# A two-helix minibinder on translation initiation factor IF-3

The starting design is a 63-residue minibinder that lays two helices across bacterial translation initiation factor IF-3.

Target sequence: MPVPPPDTNRARVNEKIKVPSIRLIDETGAQIGVVTVEDARARALAASLDLVEVSAEAKPPVCRIMDYGKYLFEQQKKERQSKSHSHRSETKEVRLRPGTGDGDLDIKAKHAREFLAEGYKVGLQLQFRGREMSHKELGMQMIHKFTKMLDDVAKVEQEPRMEGKRMTALLSPRK

Starting design: SKYSGLIELNPEEKIGALEFLKERMGGYIYRIKETKSPEIKKKVSSMMIELAEDYIEYYFLNQ

From the binder's first helix, Arg31 reaches between target Asp50 and Asp67, while Phe20 and Arg24 rest against target Leu72. The second helix gathers Leu51, Asp54, Tyr55, Tyr58 and Tyr59 around target Phe73. The turn between the helices and its flanking residues cover target Leu45, Ala46 and Ser48.

All structures here are models, and the effects on binding are predicted from them rather than measured. Each mutant is built on the best design so far and compared with it, and swaps are always in the binder.

## The two helical faces

The first mutant pairs Gly27Leu with Tyr58Glu, and predicted binding is much stronger. Gly27 only grazes target Asp50, whereas leucine rests against target Tyr68, plausibly filling space that glycine leaves empty. Glu58 keeps the tyrosine's contacts with target Phe73 and Lys77 and forms a salt bridge to target Arg80, which binder Glu13 gives up. Either swap could supply the gain, and both are carried forward.

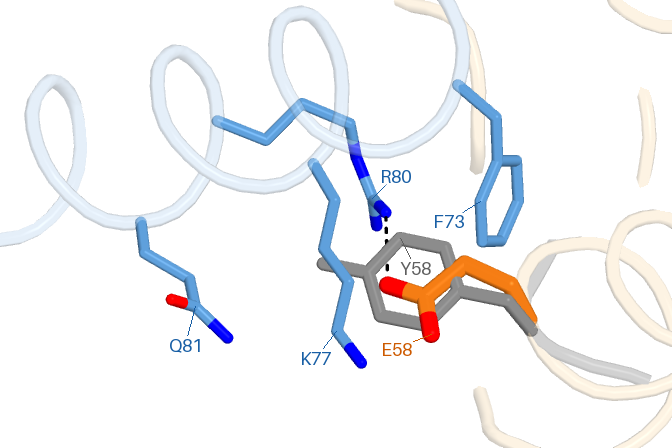
Tyr58Glu beside target Phe73, Lys77 and Arg80, with the old side chain gray, the new one orange and target residues blue. Here and below, any dashes link polar atoms that lie close in one sampled model; the text goes by what most predictions agree on, which may be fewer bonds.

Combining Tyr30His, Arg31Phe and Leu51Thr is computed to be highly unfavorable. The mutant cannot be placed reliably, so only the old contacts are informative: Tyr30 on target Asn14 and Glu15, Arg31 bridging target Asp50 and Asp67, and Leu51 on target Gly69 and Phe73. Phenylalanine cannot replace those salt bridges, which makes it a likely contributor.

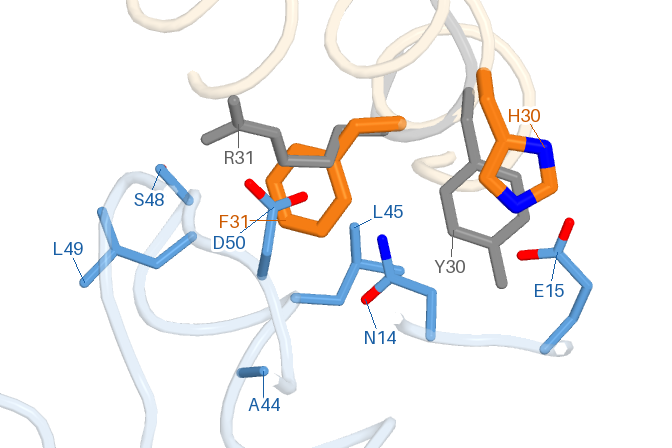
Arg31Phe and Tyr30His, laid onto the earlier pose, near target Asn14, Glu15, Leu45 and Asp50.

With Tyr28Met, Glu34Arg and Tyr55Arg, predicted binding is much weaker, and again no trustworthy arrangement emerges. Methionine lacks the hydroxyl of Tyr28, a residue that hydrogen-bonds to target Asp67. The arginines put positive charge where Glu34 and Tyr55 meet the hydrophobic target residues Leu45 and Phe73. Any of these might be costly.

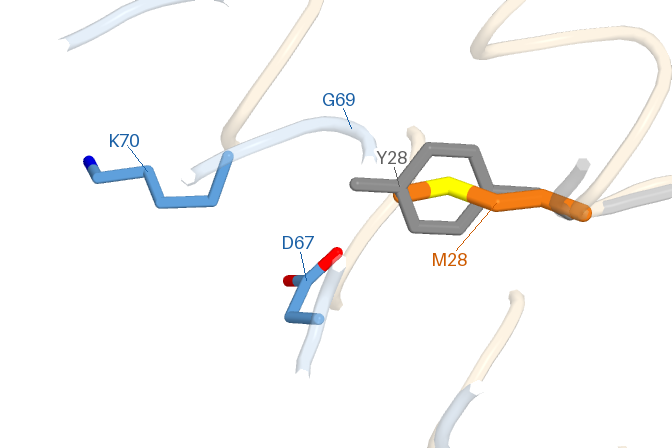
Tyr28Met, laid onto the earlier pose, beside target Asp67, Gly69 and Lys70.

Phe20Asp, Arg24Ala and Lys43Tyr together weaken predicted binding sharply. Asp20 trades the ring's contact with target Gln76 for a salt bridge to target Arg10. Ala24 touches target Gly69 instead of Leu72, and Tyr43 loses the lysine's contact with target Ser48. The binder shifts and loosens around its turn, so the new charge pair apparently cannot repay the lost packing.

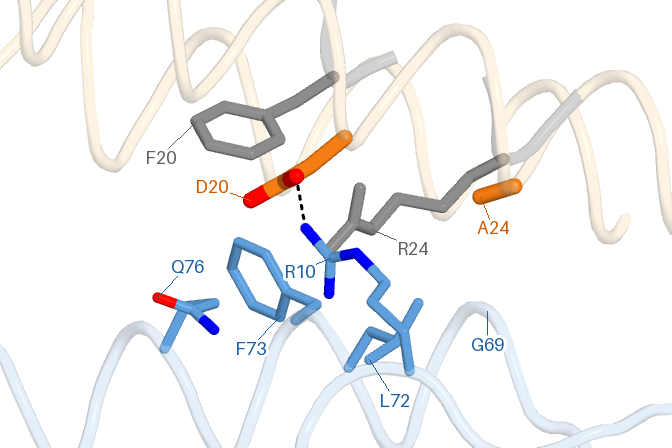
Arg24Ala and Phe20Asp with target Arg10, Gly69, Leu72 and Gln76.

The next mutant carries Leu27Asp and Tyr55Leu and is computed to be very unfavorable. Leu55 still meets target Phe73, but Asp27 lets go of target Tyr68, and binder Tyr30 leaves target Asn14 and Glu15. A carboxylate probably suits this spot poorly, between an aromatic ring and target Asp50, although the smaller side chain at 55 may share the blame.

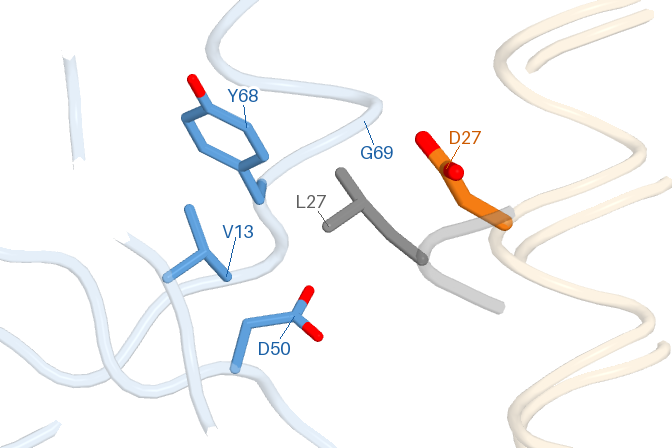
Leu27Asp among target Val13, Asp50, Tyr68 and Gly69.

Predicted binding is weaker with Arg24Glu and Glu34Gln. Glu24 stays on target Leu72, adding contact with Gly69 and a hydrogen bond to Gln76 on the same target helix. Gln34 lies against target Leu45 as the glutamate does. These contacts do not account for the loss.

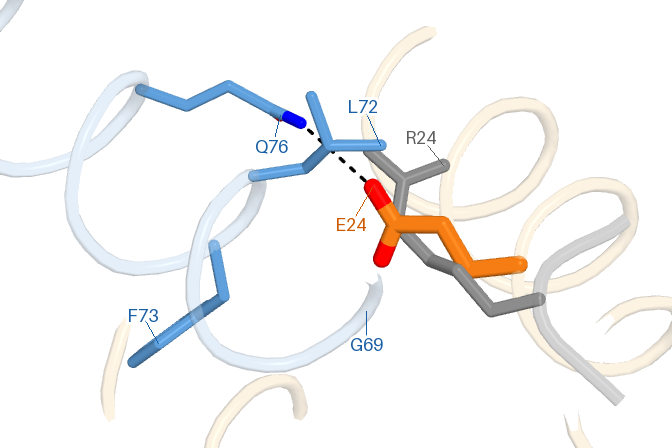
Arg24Glu facing target Gly69, Leu72 and Gln76.

## Around the turn and the target's acidic pair

Glu12Gln, Glu23Leu and Ile40Val make predicted binding much weaker. Position 12 has no lasting contact in either form. Leu23 exchanges a salt bridge with target Arg10 for contact with target Leu72, and Val40 only brushes target Ser48, where isoleucine covers both it and Ala46. The binder moves, and its Tyr28 loses the hydrogen bond to target Asp67. Lost polar pairing and looser packing may both matter.

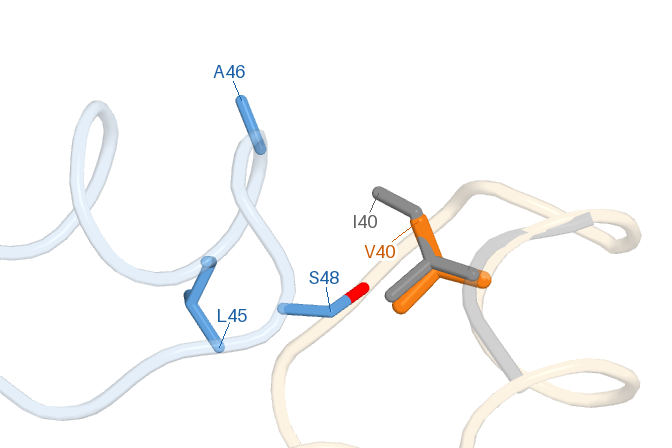
Ile40Val beside target Leu45, Ala46 and Ser48.

The pairing of Arg31Asn with Val44Leu is computed to be strongly unfavorable. Asn31 still touches target Leu45 and hydrogen-bonds to target Asp50, but both salt bridges and the bond to the backbone of target Ser48 disappear as the binder shifts. Leu44, like valine, sits on that serine. The simplest reading is that a short, neutral amide cannot do the arginine's work.

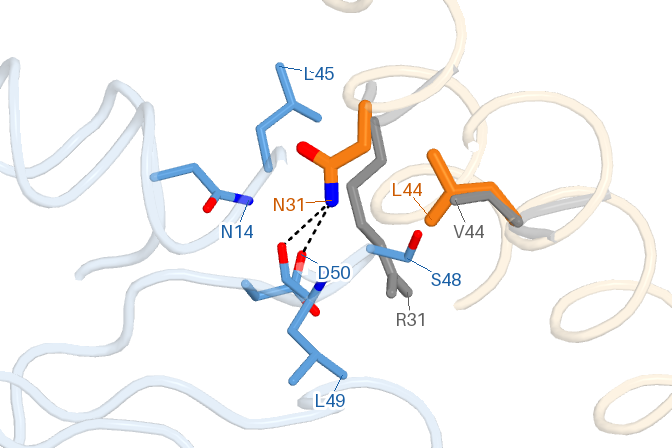
Arg31Asn and Val44Leu near target Leu45, Ser48 and Asp50, with the old binder laid onto the new pose.

## The target helix from Gly69 to Arg80

For Tyr55Met, Glu58Asn and Asn62Pro, predicted binding is far weaker. Met55 remains on target Phe73, and Asn58 keeps target Phe73 and Lys77 but loses the salt bridge to Arg80. That loss is a plausible cause. Position 62 makes no steady contact either way, though proline could also constrain the backbone at the end of the helix.

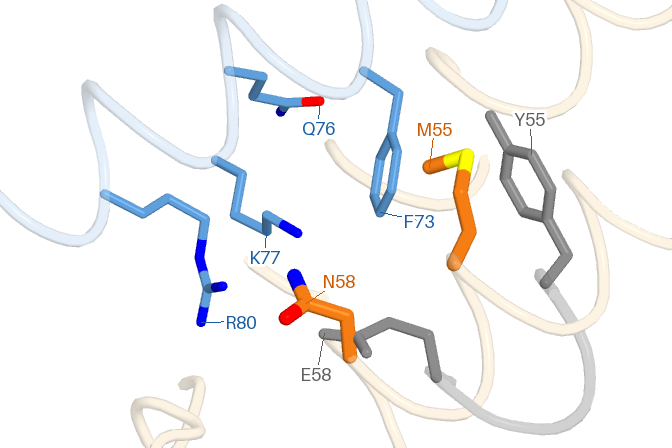
Glu58Asn and Tyr55Met along target Phe73, Lys77 and Arg80.

Arg24Val, Tyr55Met and Glu58Tyr give stronger predicted binding. Position 24 moves from target Leu72 to Gly69, Met55 holds target Phe73, and Tyr58 lies along target Phe73, Lys77 and Arg80, replacing a salt bridge with packing. As the binder resettles, its Phe20 gains target Leu72 and Phe73, while its Asp54 loses a salt bridge to target Lys70. Broader nonpolar contact may explain the gain, but no swap is isolated, and Met55 also appears in the preceding mutant. With all three retained, this becomes the best design so far.

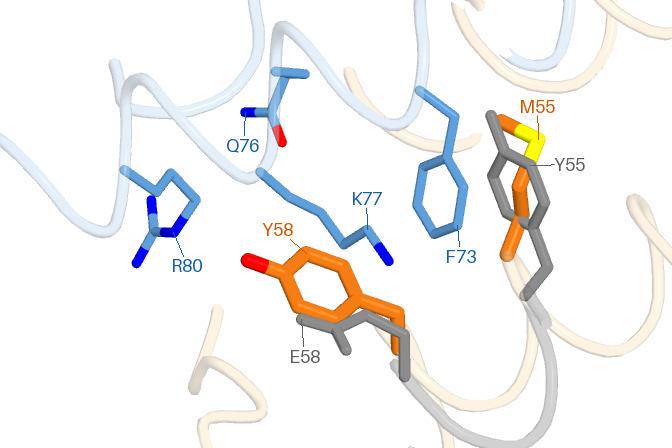
Glu58Tyr and Tyr55Met along target Phe73, Lys77 and Arg80.

Introducing Glu34Ile, Tyr58Trp and Tyr59Ser is computed to be unfavorable. Ile34 and Trp58 keep their predecessors' partners despite a shift in pose. Ser59, however, gives up the tyrosine's packing against target Val3, Phe73 and Gln76, along with its hydrogen bond to that glutamine. Serine has a hydroxyl too, but presumably lacks the reach to use it.

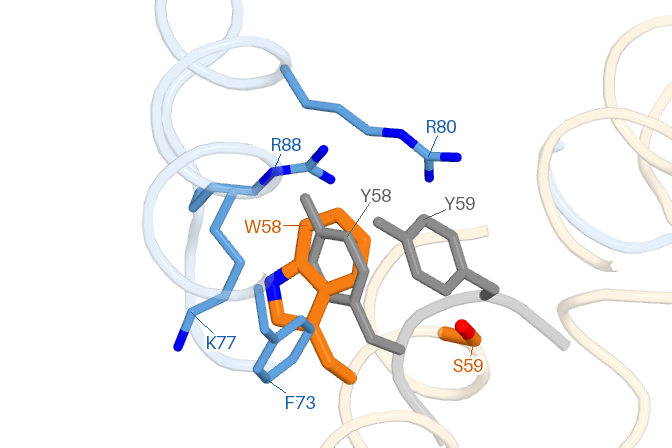
Tyr58Trp and Tyr59Ser near target Phe73, Lys77 and Arg80, with the old binder laid onto the new pose.

Predicted binding falls steeply with Glu13Trp, Ile40Thr and Met47Arg. Position 13 leaves target Met1 for Arg80, Thr40 keeps target Ser48 but loses Ala46, and Arg47 hydrogen-bonds to that serine's backbone where methionine makes only glancing contact. The binder also shifts. As with valine earlier, a smaller residue at 40 accompanies a loss, which suggests, without proving, that isoleucine's bulk is useful.

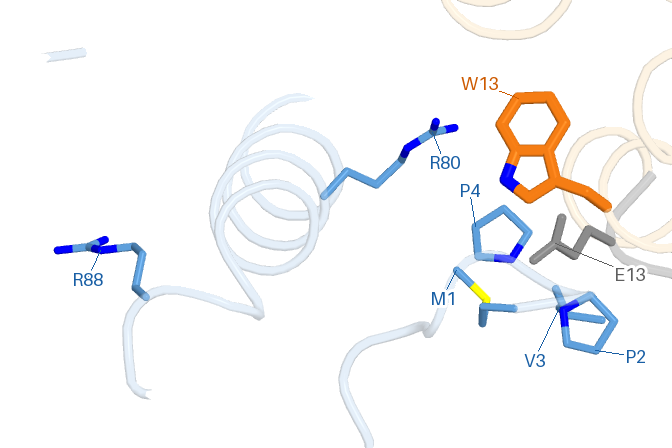
Glu13Trp with target Met1, Val3, Arg80 and Arg88.

Ile7Glu, Tyr58Glu and Tyr59Phe leave predicted binding essentially unchanged. Neither residue at 7 engages the target steadily. Glu58 restores the salt bridge to target Arg80, while Phe59 stays on target Phe73 and Gln76 without the hydrogen bond or the contact with target Val3. Unless the effects cancel, position 58 can use either charge or packing, and the hydroxyl at 59 is dispensable. These swaps are not kept.

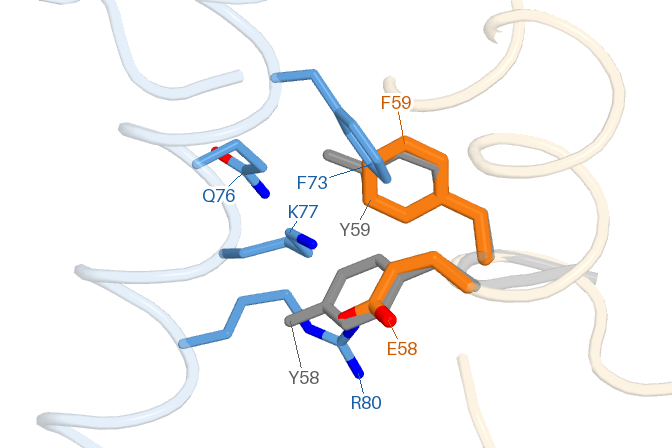
Tyr58Glu and Tyr59Phe near target Phe73, Gln76 and Arg80, with the old binder laid onto the new pose.

## The center of the interface and its rim

The mutant with Arg31Met and Asp54Gln is computed to be highly unfavorable and has no dependable modelled pose. Asp54 only skims target Phe73 in the best design so far, whereas Arg31 pairs with target Asp50 and Asp67. Methionine offers a long, flexible chain without the charge, so the swap at 31 is the likelier cause.

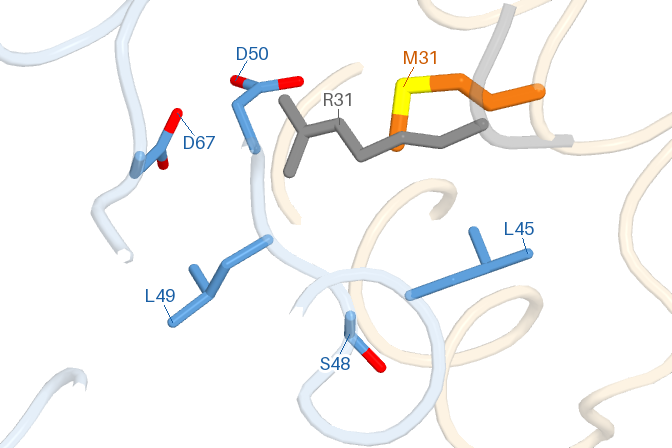
Arg31Met, laid onto the earlier pose, among target Leu45, Ser48, Asp50 and Asp67.

With Ile7Glu and Phe20Leu, predicted binding is about the same. Leu20 keeps target Gln76 but loses the ring's contacts with target Leu72 and Phe73. In the shifted pose, binder Val24 picks up that leucine, and target Arg80 gains a backbone hydrogen bond with the previously unengaged binder position 7 and a contact with binder Leu9. These adjustments may offset the smaller side chain. Neither swap is carried forward.

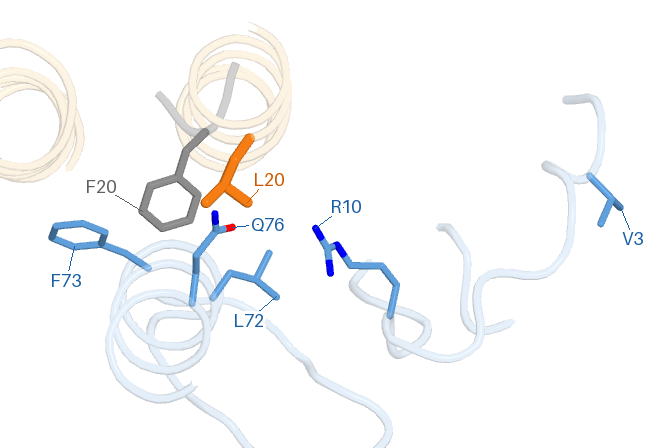
Phe20Leu facing target Leu72, Phe73 and Gln76.

Leu27Tyr with Tyr58Gln yields much weaker predicted binding. Tyr27 keeps target Tyr68 and adds hydrogen bonds to target Asn14 and Asp50, but the binder moves, drawing its Tyr30 off target Asn14 and Glu15 and its Arg31 off target Leu45. Gln58 retains only target Phe73, losing Lys77 and Arg80. Crowding at 27 and reduced coverage at 58 are both reasonable explanations.

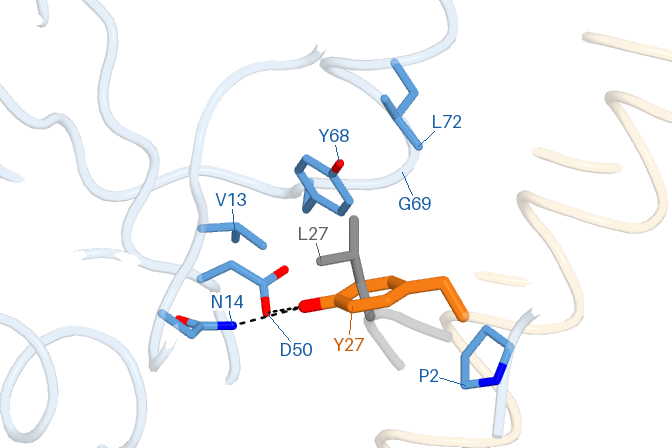
Leu27Tyr among target Asn14, Asp50 and Tyr68.

Together, Lys43His and Asp54Phe are computed to be unfavorable. Histidine scarcely reaches target Ser48, against which the longer lysine rests. Phe54 engages target Phe73 no more than aspartate does, and binder Leu51 loses target Lys70. The new ring seems to add hydrophobic surface without finding a partner.

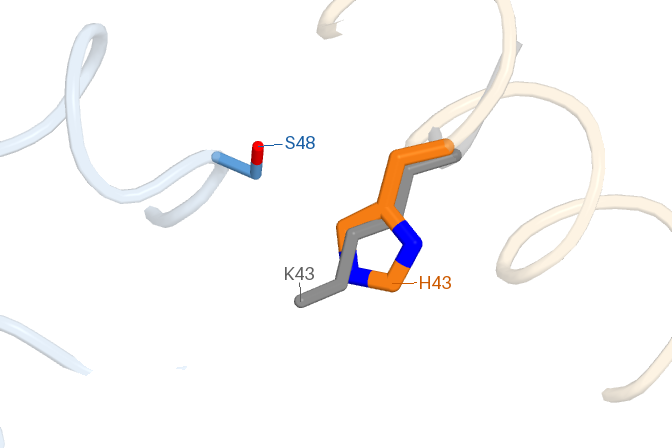
Lys43His beside target Ser48, with the old binder laid onto the new pose.

Predicted binding is much weaker for Glu19Leu, Arg31Tyr and Met47Ser. Positions 19 and 47 have little or no contact before or after. Tyr31 fits against target Leu45, Ser48, Leu49 and Asp50 and hydrogen-bonds to the Leu49 backbone, but it forms neither salt bridge. The binder shifts, and its Glu34 and Thr35 leave target Leu45. Filling this site seems insufficient without a positive charge.

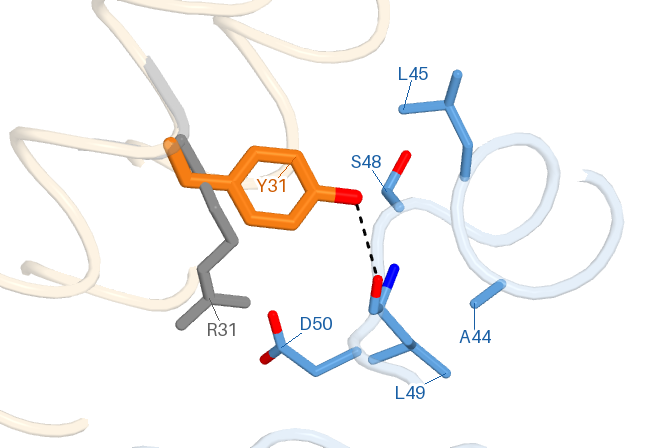
Arg31Tyr near target Leu45, Leu49 and Asp50, with the old binder laid onto the new pose.

Glu19Gln and Glu34Asp weaken predicted binding. Position 19 still has no regular partner. Asp34 loses the glutamate's contact with target Leu45 and brings its charge close to target Glu15, while binder Tyr30 and Arg31 each lose some packing. A shorter chain and charge repulsion could both contribute.

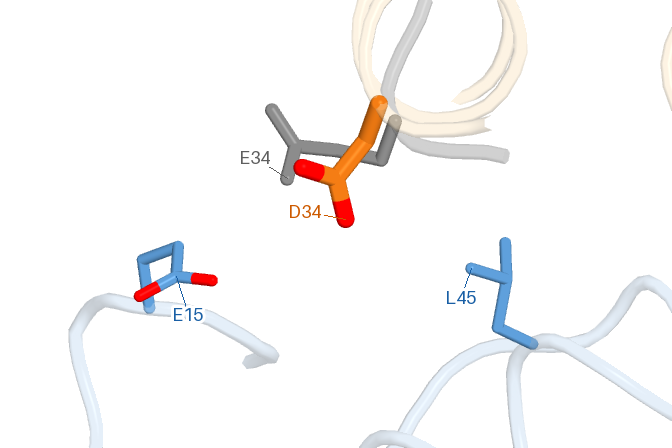
Glu34Asp with target Glu15 and Leu45.

## The whole interface

The best design overall is the mutant that introduces Arg24Val, Tyr55Met and Glu58Tyr. Because position 58 returns to tyrosine, it differs from the start only by Arg24Val, Gly27Leu and Tyr55Met. Its predicted binding is much stronger than that of the starting design, and its interface is modelled with confidence.

Final design: SKYSGLIELNPEEKIGALEFLKEVMGLYIYRIKETKSPEIKKKVSSMMIELAEDMIEYYFLNQ

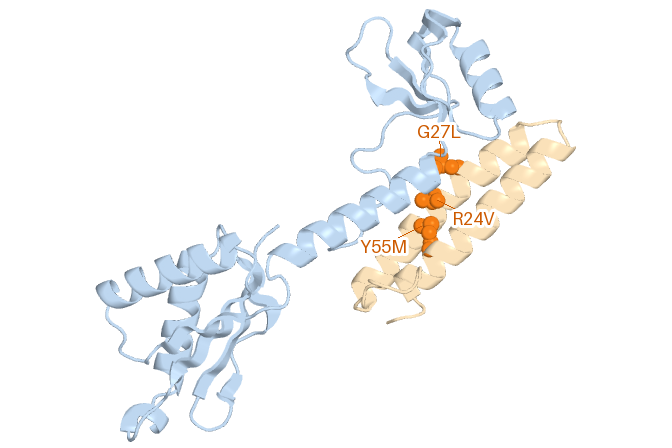
The final complex, with the target pale blue, the binder pale orange and side chains that differ from the start as orange spheres.

The predictions most consistently favor arginine at binder position 31, pairing with target Asp50 and Asp67. Every mutant replacing it fares far worse, although each carries other swaps. Around it they favor a medium-sized hydrophobic residue at 27, here leucine against target Tyr68, with Tyr28 hydrogen-bonding to target Asp67 and Ile40 covering target Ala46 and Ser48.

Along the target helix, they favor a largely nonpolar binder surface: Val24 against target Gly69, and Phe20, Leu51, Met55 and an aromatic residue at 59 around target Phe73. Leucine appears tolerable at 20. Position 58 does best when it also engages target Arg80, through either tyrosine's packing or glutamate's charge.

The combinations predicted to bind more weakly suggest avoiding a neutral residue at 31, aspartate or tyrosine at 27, small side chains at 40 or 59, neutral amides at 58, and an aspartate at 34 close to target Glu15. An extra hydrogen bond or salt bridge seems to offer little when established packing is lost along the way.